# Substitutions in a minibinder against a DUF3298 domain-containing protein

The target was a DUF3298 domain-containing protein from Bacteroidota.

Target sequence: MYNWYYSNHFSIHFLNTSILSFIENVYSYTGGAHGNAGVIGHNYFLSPSYQLNIENLFEFDDTEIVLQFISDFCYEELRKIYNEGLEISEEEIKLQDKSIFWEGSLDLKWENFNNVIMSRDSLSIIFNQYQVSSYAFGIQIIDIPLNNLLKLKINTSKLERLIEIMK

Starting binder sequence: MEELIKKLEAIFKSDDKEERIEAFMTLFEPVFPDSDPDFMKALKKMLRQNFDDLGELKDVLIEKIKQ

In silico complex, binder last:
Amino acid sequence: MYNWYYSNHFSIHFLNTSILSFIENVYSYTGGAHGNAGVIGHNYFLSPSYQLNIENLFEFDDTEIVLQFISDFCYEELRKIYNEGLEISEEEIKLQDKSIFWEGSLDLKWENFNNVIMSRDSLSIIFNQYQVSSYAFGIQIIDIPLNNLLKLKINTSKLERLIEIMK
Amino acid sequence: MEELIKKLEAIFKSDDKEERIEAFMTLFEPVFPDSDPDFMKALKKMLRQNFDDLGELKDVLIEKIKQ
């Protein structure tokens, strides 16, 4: 006979005197064939302390450029994972697009990419179970190099300041 | 400054986990003033769950005190 349970566990991902980034792992079981897991990123500036949100790293006028890049980058990485173990030709791969994932899941809006973990060299986007594909696809964490974001035709001042304080 | 660091080191030797957490949080506030209440709540929750990382937080606190 099973019982419902819920637990969580936190670990530090990045820390210096200016920034704390930590990961929350959530586990639950409410009956059925399997439990549920989730990963949540938490990122804070420390002097003074306040929450770091992904959209606040960029200027409002640059939003479409940034979201397009993030969505495309995540799609290409997620597609590689999706294709593992499939017998798929190069021609078939060239025909793939974002529709192999659930409708809306990679649309150009911040709520699709706002579960993040900051590190010195990358901005990692967390996709939880059921977010972009079936349960069997699992939880995916896509590491976007900060240098790739710096190459965008945007105002990079806020991102450059973040990189400096993370040193 | 040496006294604050010694107090912090002594707290980390306590067998009482909740005592260590409360003392750490009390020392954290004056070192990082104007901390967001939501951050302070999340930090305290994290300390209760991920005890082994408290040493890394202690080292950052000591580094900030020395600044």

All structures and outcomes below were computed, and none was tested experimentally.

## Trial 1: M46N/D53Y/E56Q

In binder helix 3, M46 packed against target F10, I12 and F22, and D53 against I12. Binder E56, in helix 4, grazed target I12 and L15. Compared with the starting design, M46N/D53Y/E56Q was predicted to reduce affinity. No reliable pose emerged. Placing a polar asparagine against a hydrophobic patch may have been costly, although the three substitutions were not separated.

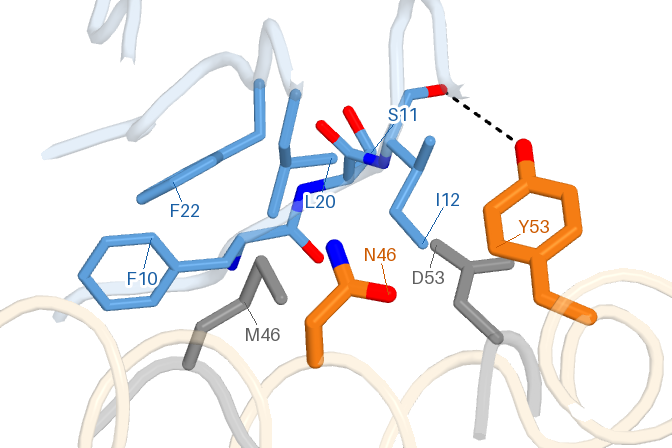
M46N and D53Y near target F10, I12 and F22, with old side chains gray, new ones orange and target residues blue. Only one of the repeated predictions is pictured each time, with dashes for its possible hydrogen bonds; only those that persist from model to model count as bonds in the text.

## Trial 2: A42N/E63A

Binder A42, in helix 3, touched target F22, while E63, in helix 4, lay against target T17. With A42N/E63A, the binder was expected to underperform the starting design. Its placement was uncertain. An amide may have suited the aromatic surface poorly, or alanine may have been too short to reach T17.

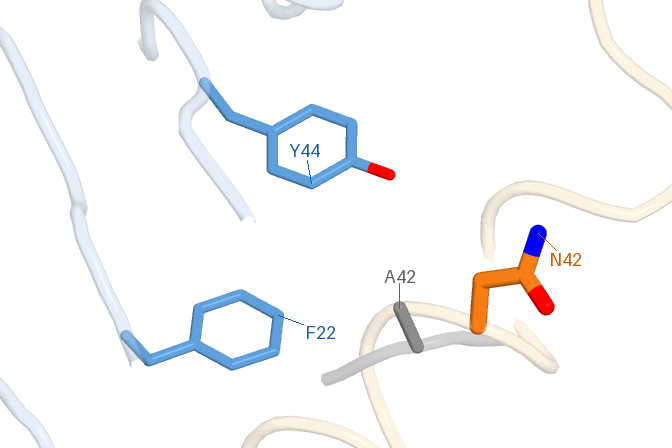
A42N near target F22 and Y44, with the variant superimposed on the earlier pose.

## Trial 3: F32L/S35A/F39R

Binder loop residue F32 rested on target T17 and L46, and S35 brushed target S49. F39, in binder helix 3, contacted target L20, Y44 and L46. The prediction for F32L/S35A/F39R was weaker binding than the starting design. The complex could not be modelled with confidence, plausibly because arginine brought a charge into a largely nonpolar site.

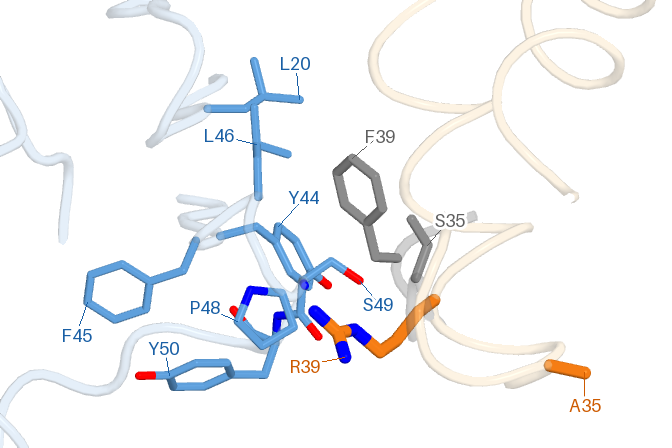
F39R and S35A near target L20, Y44, L46 and S49, overlaid on the earlier pose.

## Trial 4: D36N/E56W

Binder loop residue D36 made a backbone hydrogen bond to target S49, and E56 only skimmed target I12 and L15. The modelled grip of D36N/E56W was looser than that of the starting design. No dependable pose was available to explain this, and either substitution could have been responsible.

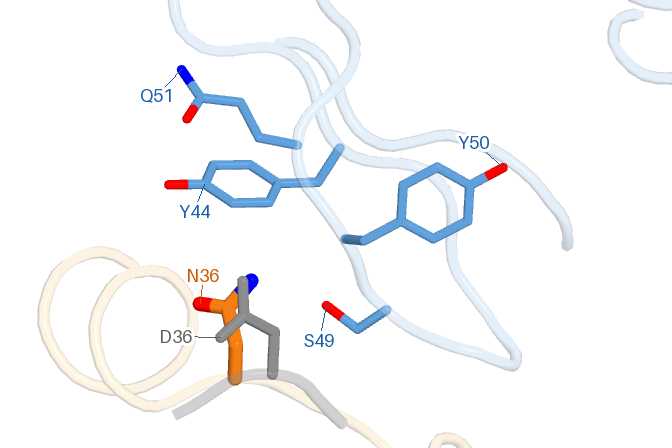
D36N beside target Y44, S49, Y50 and Q51.

## Trial 5: L54M/L61V

Neither binder L54, in a loop, nor L61, in helix 4, touched the target consistently. Predicted affinity following L54M/L61V was much higher, making this the best design so far. M54 reached target I12, which binder D53 and L57 no longer contacted, while V61 made no stable target contact. Flexible methionine may have fitted I12 better, but valine could also have helped by adjusting the binder's internal packing.

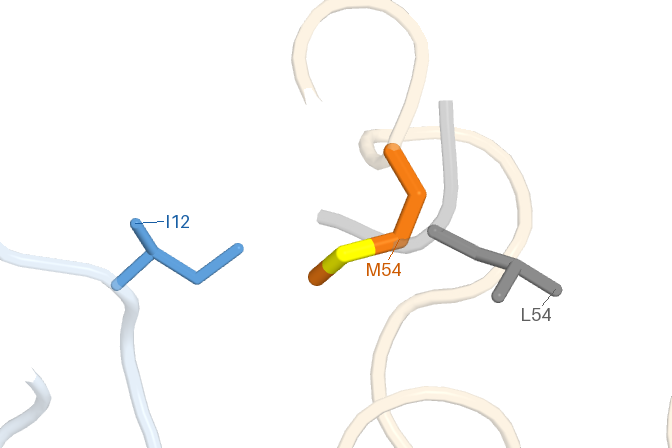
L54M beside target I12.

## Trial 6: F32A/N50F

Binder F32 covered target T17 and L46, whereas N50, in helix 3, now only grazed target H9 and F10. Compared with the best design so far, F32A/N50F was predicted to reduce affinity sharply. The variant had no well-defined pose. Losing the ring at position 32 probably removed useful packing, and adding one at 50 may have caused crowding.

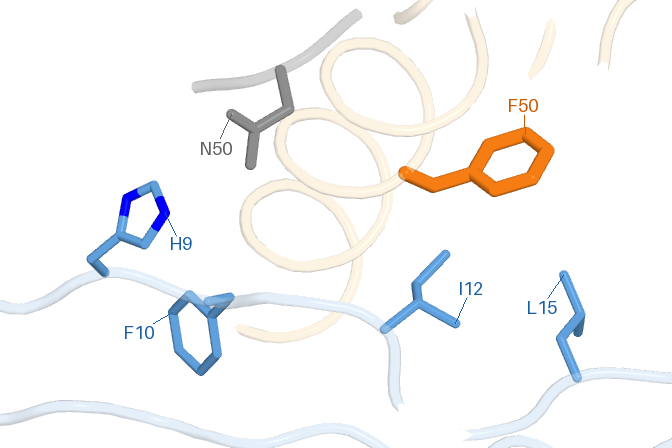
N50F near target H9, F10, I12 and L15, superimposed on the earlier pose.

## Trial 7: M46L

Binder M46 now lay against target F10 and F22. With M46L, the binder was expected to fall behind the best design so far. Leucine kept both contacts and added target S11 and I12, and binder L57 regained I12. However, binder D36 lost its packing on target Y44, and binder F39 lost target F22. The branched side chain may have shifted how the helix sat on the target.

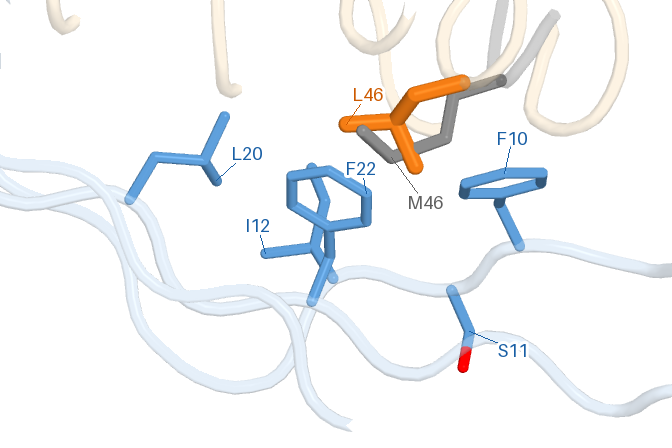
M46L among target F10, S11, I12, L20 and F22.

## Trial 8: D34Y/K45Y

Binder loop residue D34 lightly touched target P48 and S49, and K45, in helix 3, packed against target F10. For D34Y/K45Y, the computed verdict was much weaker binding than the best design so far. No credible pose was found. Two bulky rings replaced two charged side chains, and which change mattered was unresolved.

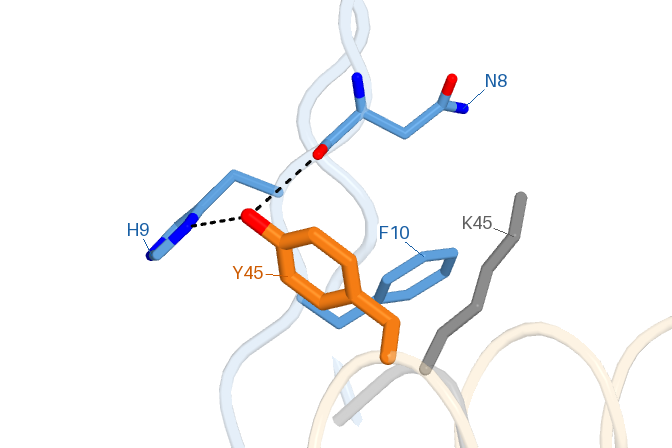
K45Y near target N8, H9 and F10.

## Trial 9: D38E/F39L/A42F

In binder helix 3, D38 grazed target Y44, F39 contacted target L20, F22, Y44 and L46, and A42 touched target F10 and F22. The predicted grip of D38E/F39L/A42F was tighter than before, and it became the best design so far.

F42 packed against target F10, F22 and H42, while L39 retained only Y44 and E38 remained marginal. Binder Q49 gained packing on target F10, and binder L57 on target I12. A ring at 42 probably suited the aromatic cluster, perhaps with the smaller residue at 39 making room, but no substitution was tested alone.

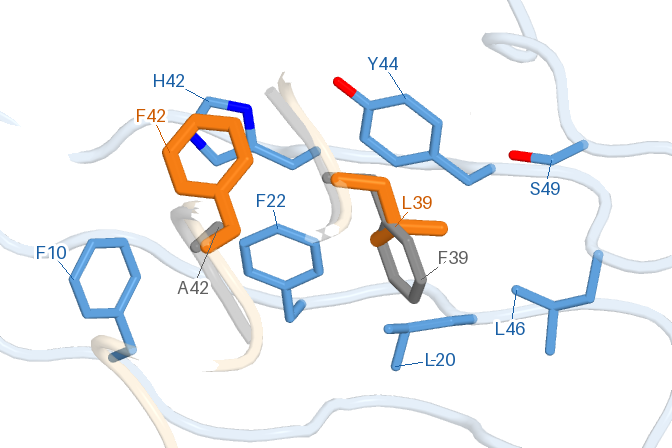
F39L and A42F near target F10, F22, H42 and Y44.

## Trial 10: D36L

Binder D36 packed against target Y44 and kept its backbone hydrogen bond to target S49. Computed affinity following D36L rose, and the substitution joined the best design so far. Leucine preserved both interactions and added packing on target S49 and Y50. A nonpolar side chain probably suited the two tyrosines better than a carboxylate, which is costly to strip of water.

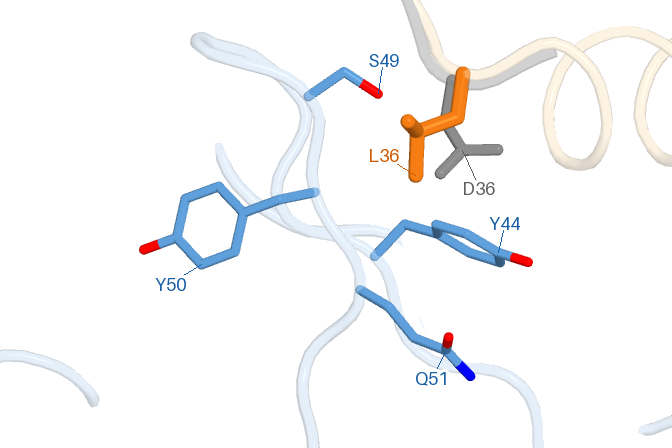
D36L beside target Y44, S49, Y50 and Q51.

## Trial 11: K45E/M46L/K58F

Binder K45 and M46 both touched target F10, and M46 also touched F22. K58, in binder helix 4, had no persistent target contact. Relative to the best design so far, K45E/M46L/K58F was predicted to lower affinity.

E45 stayed on F10, L46 exchanged F22 for target S11 and I12, and F58 did not engage the target. Binder Q49 and N50 gained hydrogen bonds to target N8 and the F10 backbone, respectively, and binder D53 reached I12. These additions apparently did not offset the costs, which may have included losing F22.

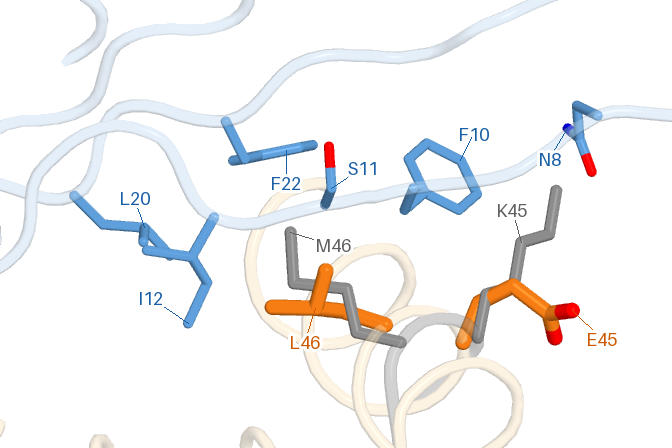
M46L and K45E near target N8, F10, I12 and F22.

## Trial 12: S35L/M46L

Binder S35 brushed target S49 from its loop, and M46 spanned target F10 and F22. Carrying S35L/M46L, the binder was expected to trail the best design so far by a wide margin. L35 only grazed target L46 and S49. Binder L46 again traded F22 for S11 and I12, and binder D53 picked up I12. Leucine at 35 buried little surface and may have disturbed the loop.

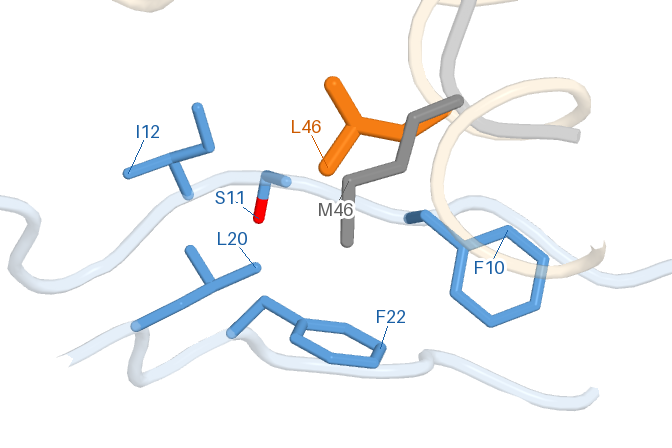
M46L near target F10, S11, I12 and F22.

## Trial 13: M46L

The binder's M46, packed on target F10 and F22, was replaced alone, now in the design containing L36 and F42. The prediction for M46L was weaker binding than the best design so far. Leucine kept both rings and added target I12, while binder N50 gained a hydrogen bond to the target F10 backbone.

The contacts did not explain the decline, though unbranched methionine may simply have fitted better. The larger drop in trial 12 suggested that S35L had carried its own cost.

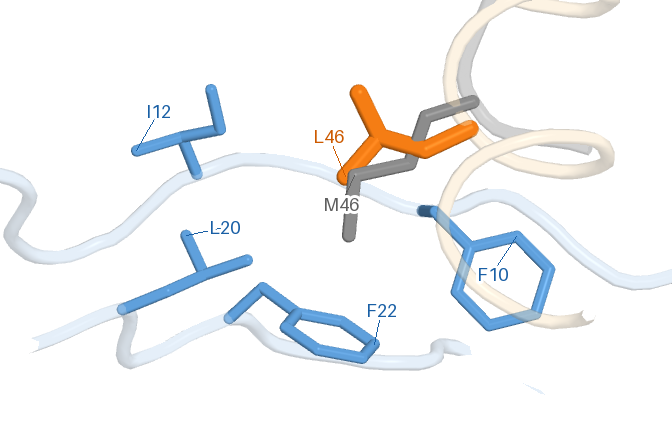
M46L among target F10, I12, L20 and F22.

## Trial 14: I65K

Binder I65, in helix 4, made no regular contact with the target. The modelled grip of I65K was far looser than that of the best design so far. Its pose was unreliable. Isoleucine may have supported the binder's own hydrophobic packing, a role that charged lysine would fill poorly.

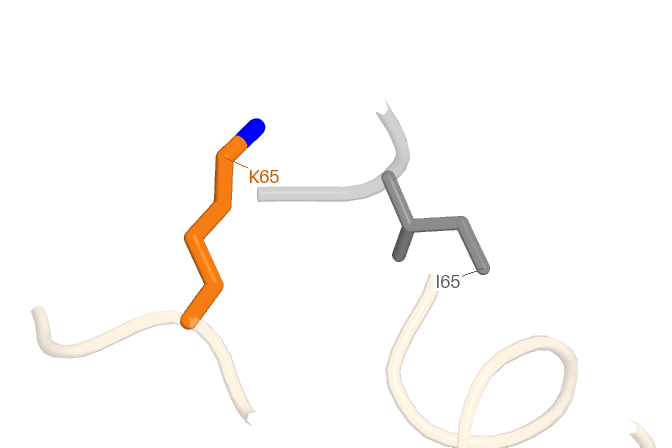
I65K overlaid on the earlier pose, with no target residue close enough to draw.

## Trial 15: E38D/Q49N/L57E

Binder E38 skimmed target Y44, and L57, in helix 4, rested on target L15. Q49, in binder helix 3, hydrogen-bonded to the backbones of target N8 and F10 and packed on H9 and F10. Predicted affinity following E38D/Q49N/L57E fell far below that of the best design so far. No convincing pose remained. Asparagine may have been too short for those hydrogen bonds, and glutamate a poor partner for L15.

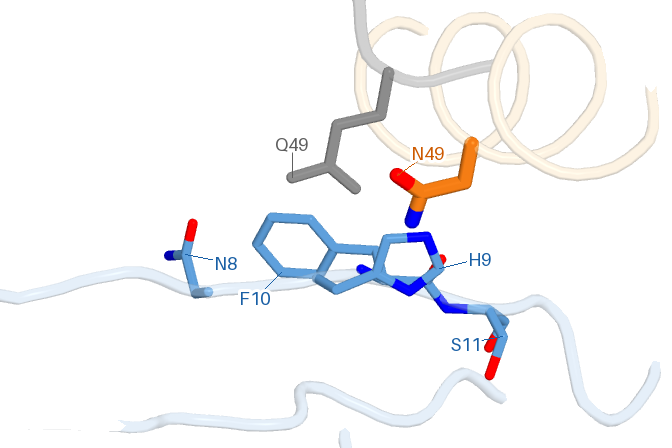
Q49N near target N8, H9, F10 and S11, superimposed on the earlier pose.

## Trial 16: S14I

Binder S14 sat in a loop without lasting target contact. Compared with the best design so far, S14I was predicted to reduce affinity substantially. The binder could not be placed reliably. Interface contacts offered no explanation, although a bulky, branched residue might have distorted the loop.

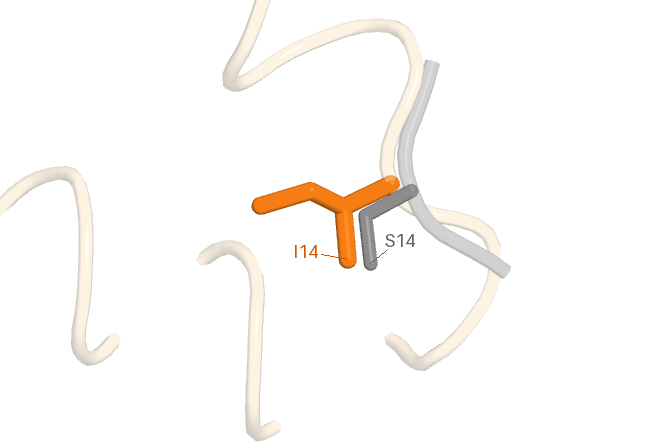
S14I overlaid on the earlier pose, with no target residue near enough to show.

## Trial 17: F32H/D34Y/E63N

Binder F32 packed on target T17 and L46, D34 grazed target S49, and E63 contacted T17. With F32H/D34Y/E63N, the binder was expected to perform far below the best design so far. The pose was again uncertain. More polar histidine may have covered L46 poorly, but positions 34 and 63 had also changed in earlier unfavorable variants, leaving the cause open.

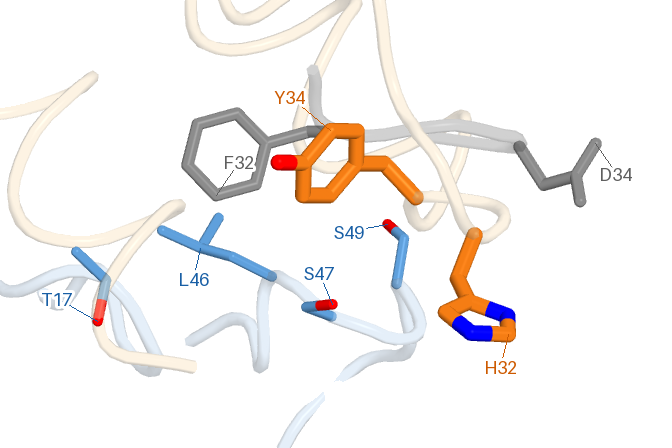
F32H and D34Y near target T17, L46, S47 and S49, superimposed on the earlier pose.

## What the predictions favor

The best design overall came from trial 10 and carried D36L/D38E/F39L/A42F/L54M/L61V. It had a confidently modelled interface and was predicted to bind far better than the starting design.

Final binder sequence: MEELIKKLEAIFKSDDKEERIEAFMTLFEPVFPDSLPELMKFLKKMLRQNFDDMGELKDVVIEKIKQ

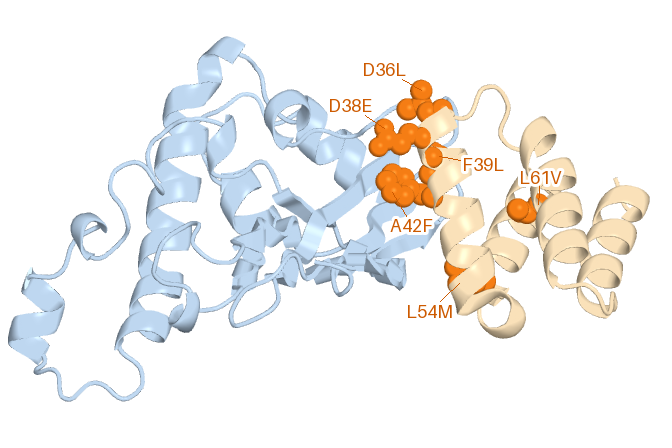
The final complex, with the target pale blue, the binder pale orange and side chains that differ from the start as orange spheres.

The predictions favor hydrophobic coverage of the target's strands. Binder F42 and M46 covered target F10 and F22, K45 also lay on F10, and L39 met Y44. Binder L57 and V60 covered target L15, while loop residues F32 and L36 covered target L46 and Y44/Y50, respectively. The clearest preferences, each tested alone, were leucine over aspartate at binder position 36 and methionine over leucine at 46. M54 and V61 were supported only as a pair, and M54 no longer touched the target consistently in the final model.

Polar contacts bordered this surface. Binder Q49, with its long amide side chain, bonded to the target backbone at N8 and F10. Binder L36 kept a backbone bond to target S49, K64 bonded to S47, and Q67 bonded to T17, against which V60, E63 and K64 also packed.

The predictions argue against polar or charged replacements at binder positions 32, 39, 42, 46 and 57, and against shortening Q49, though this evidence came from combined substitutions. They also favor keeping binder S14 and I65, where single substitutions were strongly unfavorable despite the lack of steady target contact.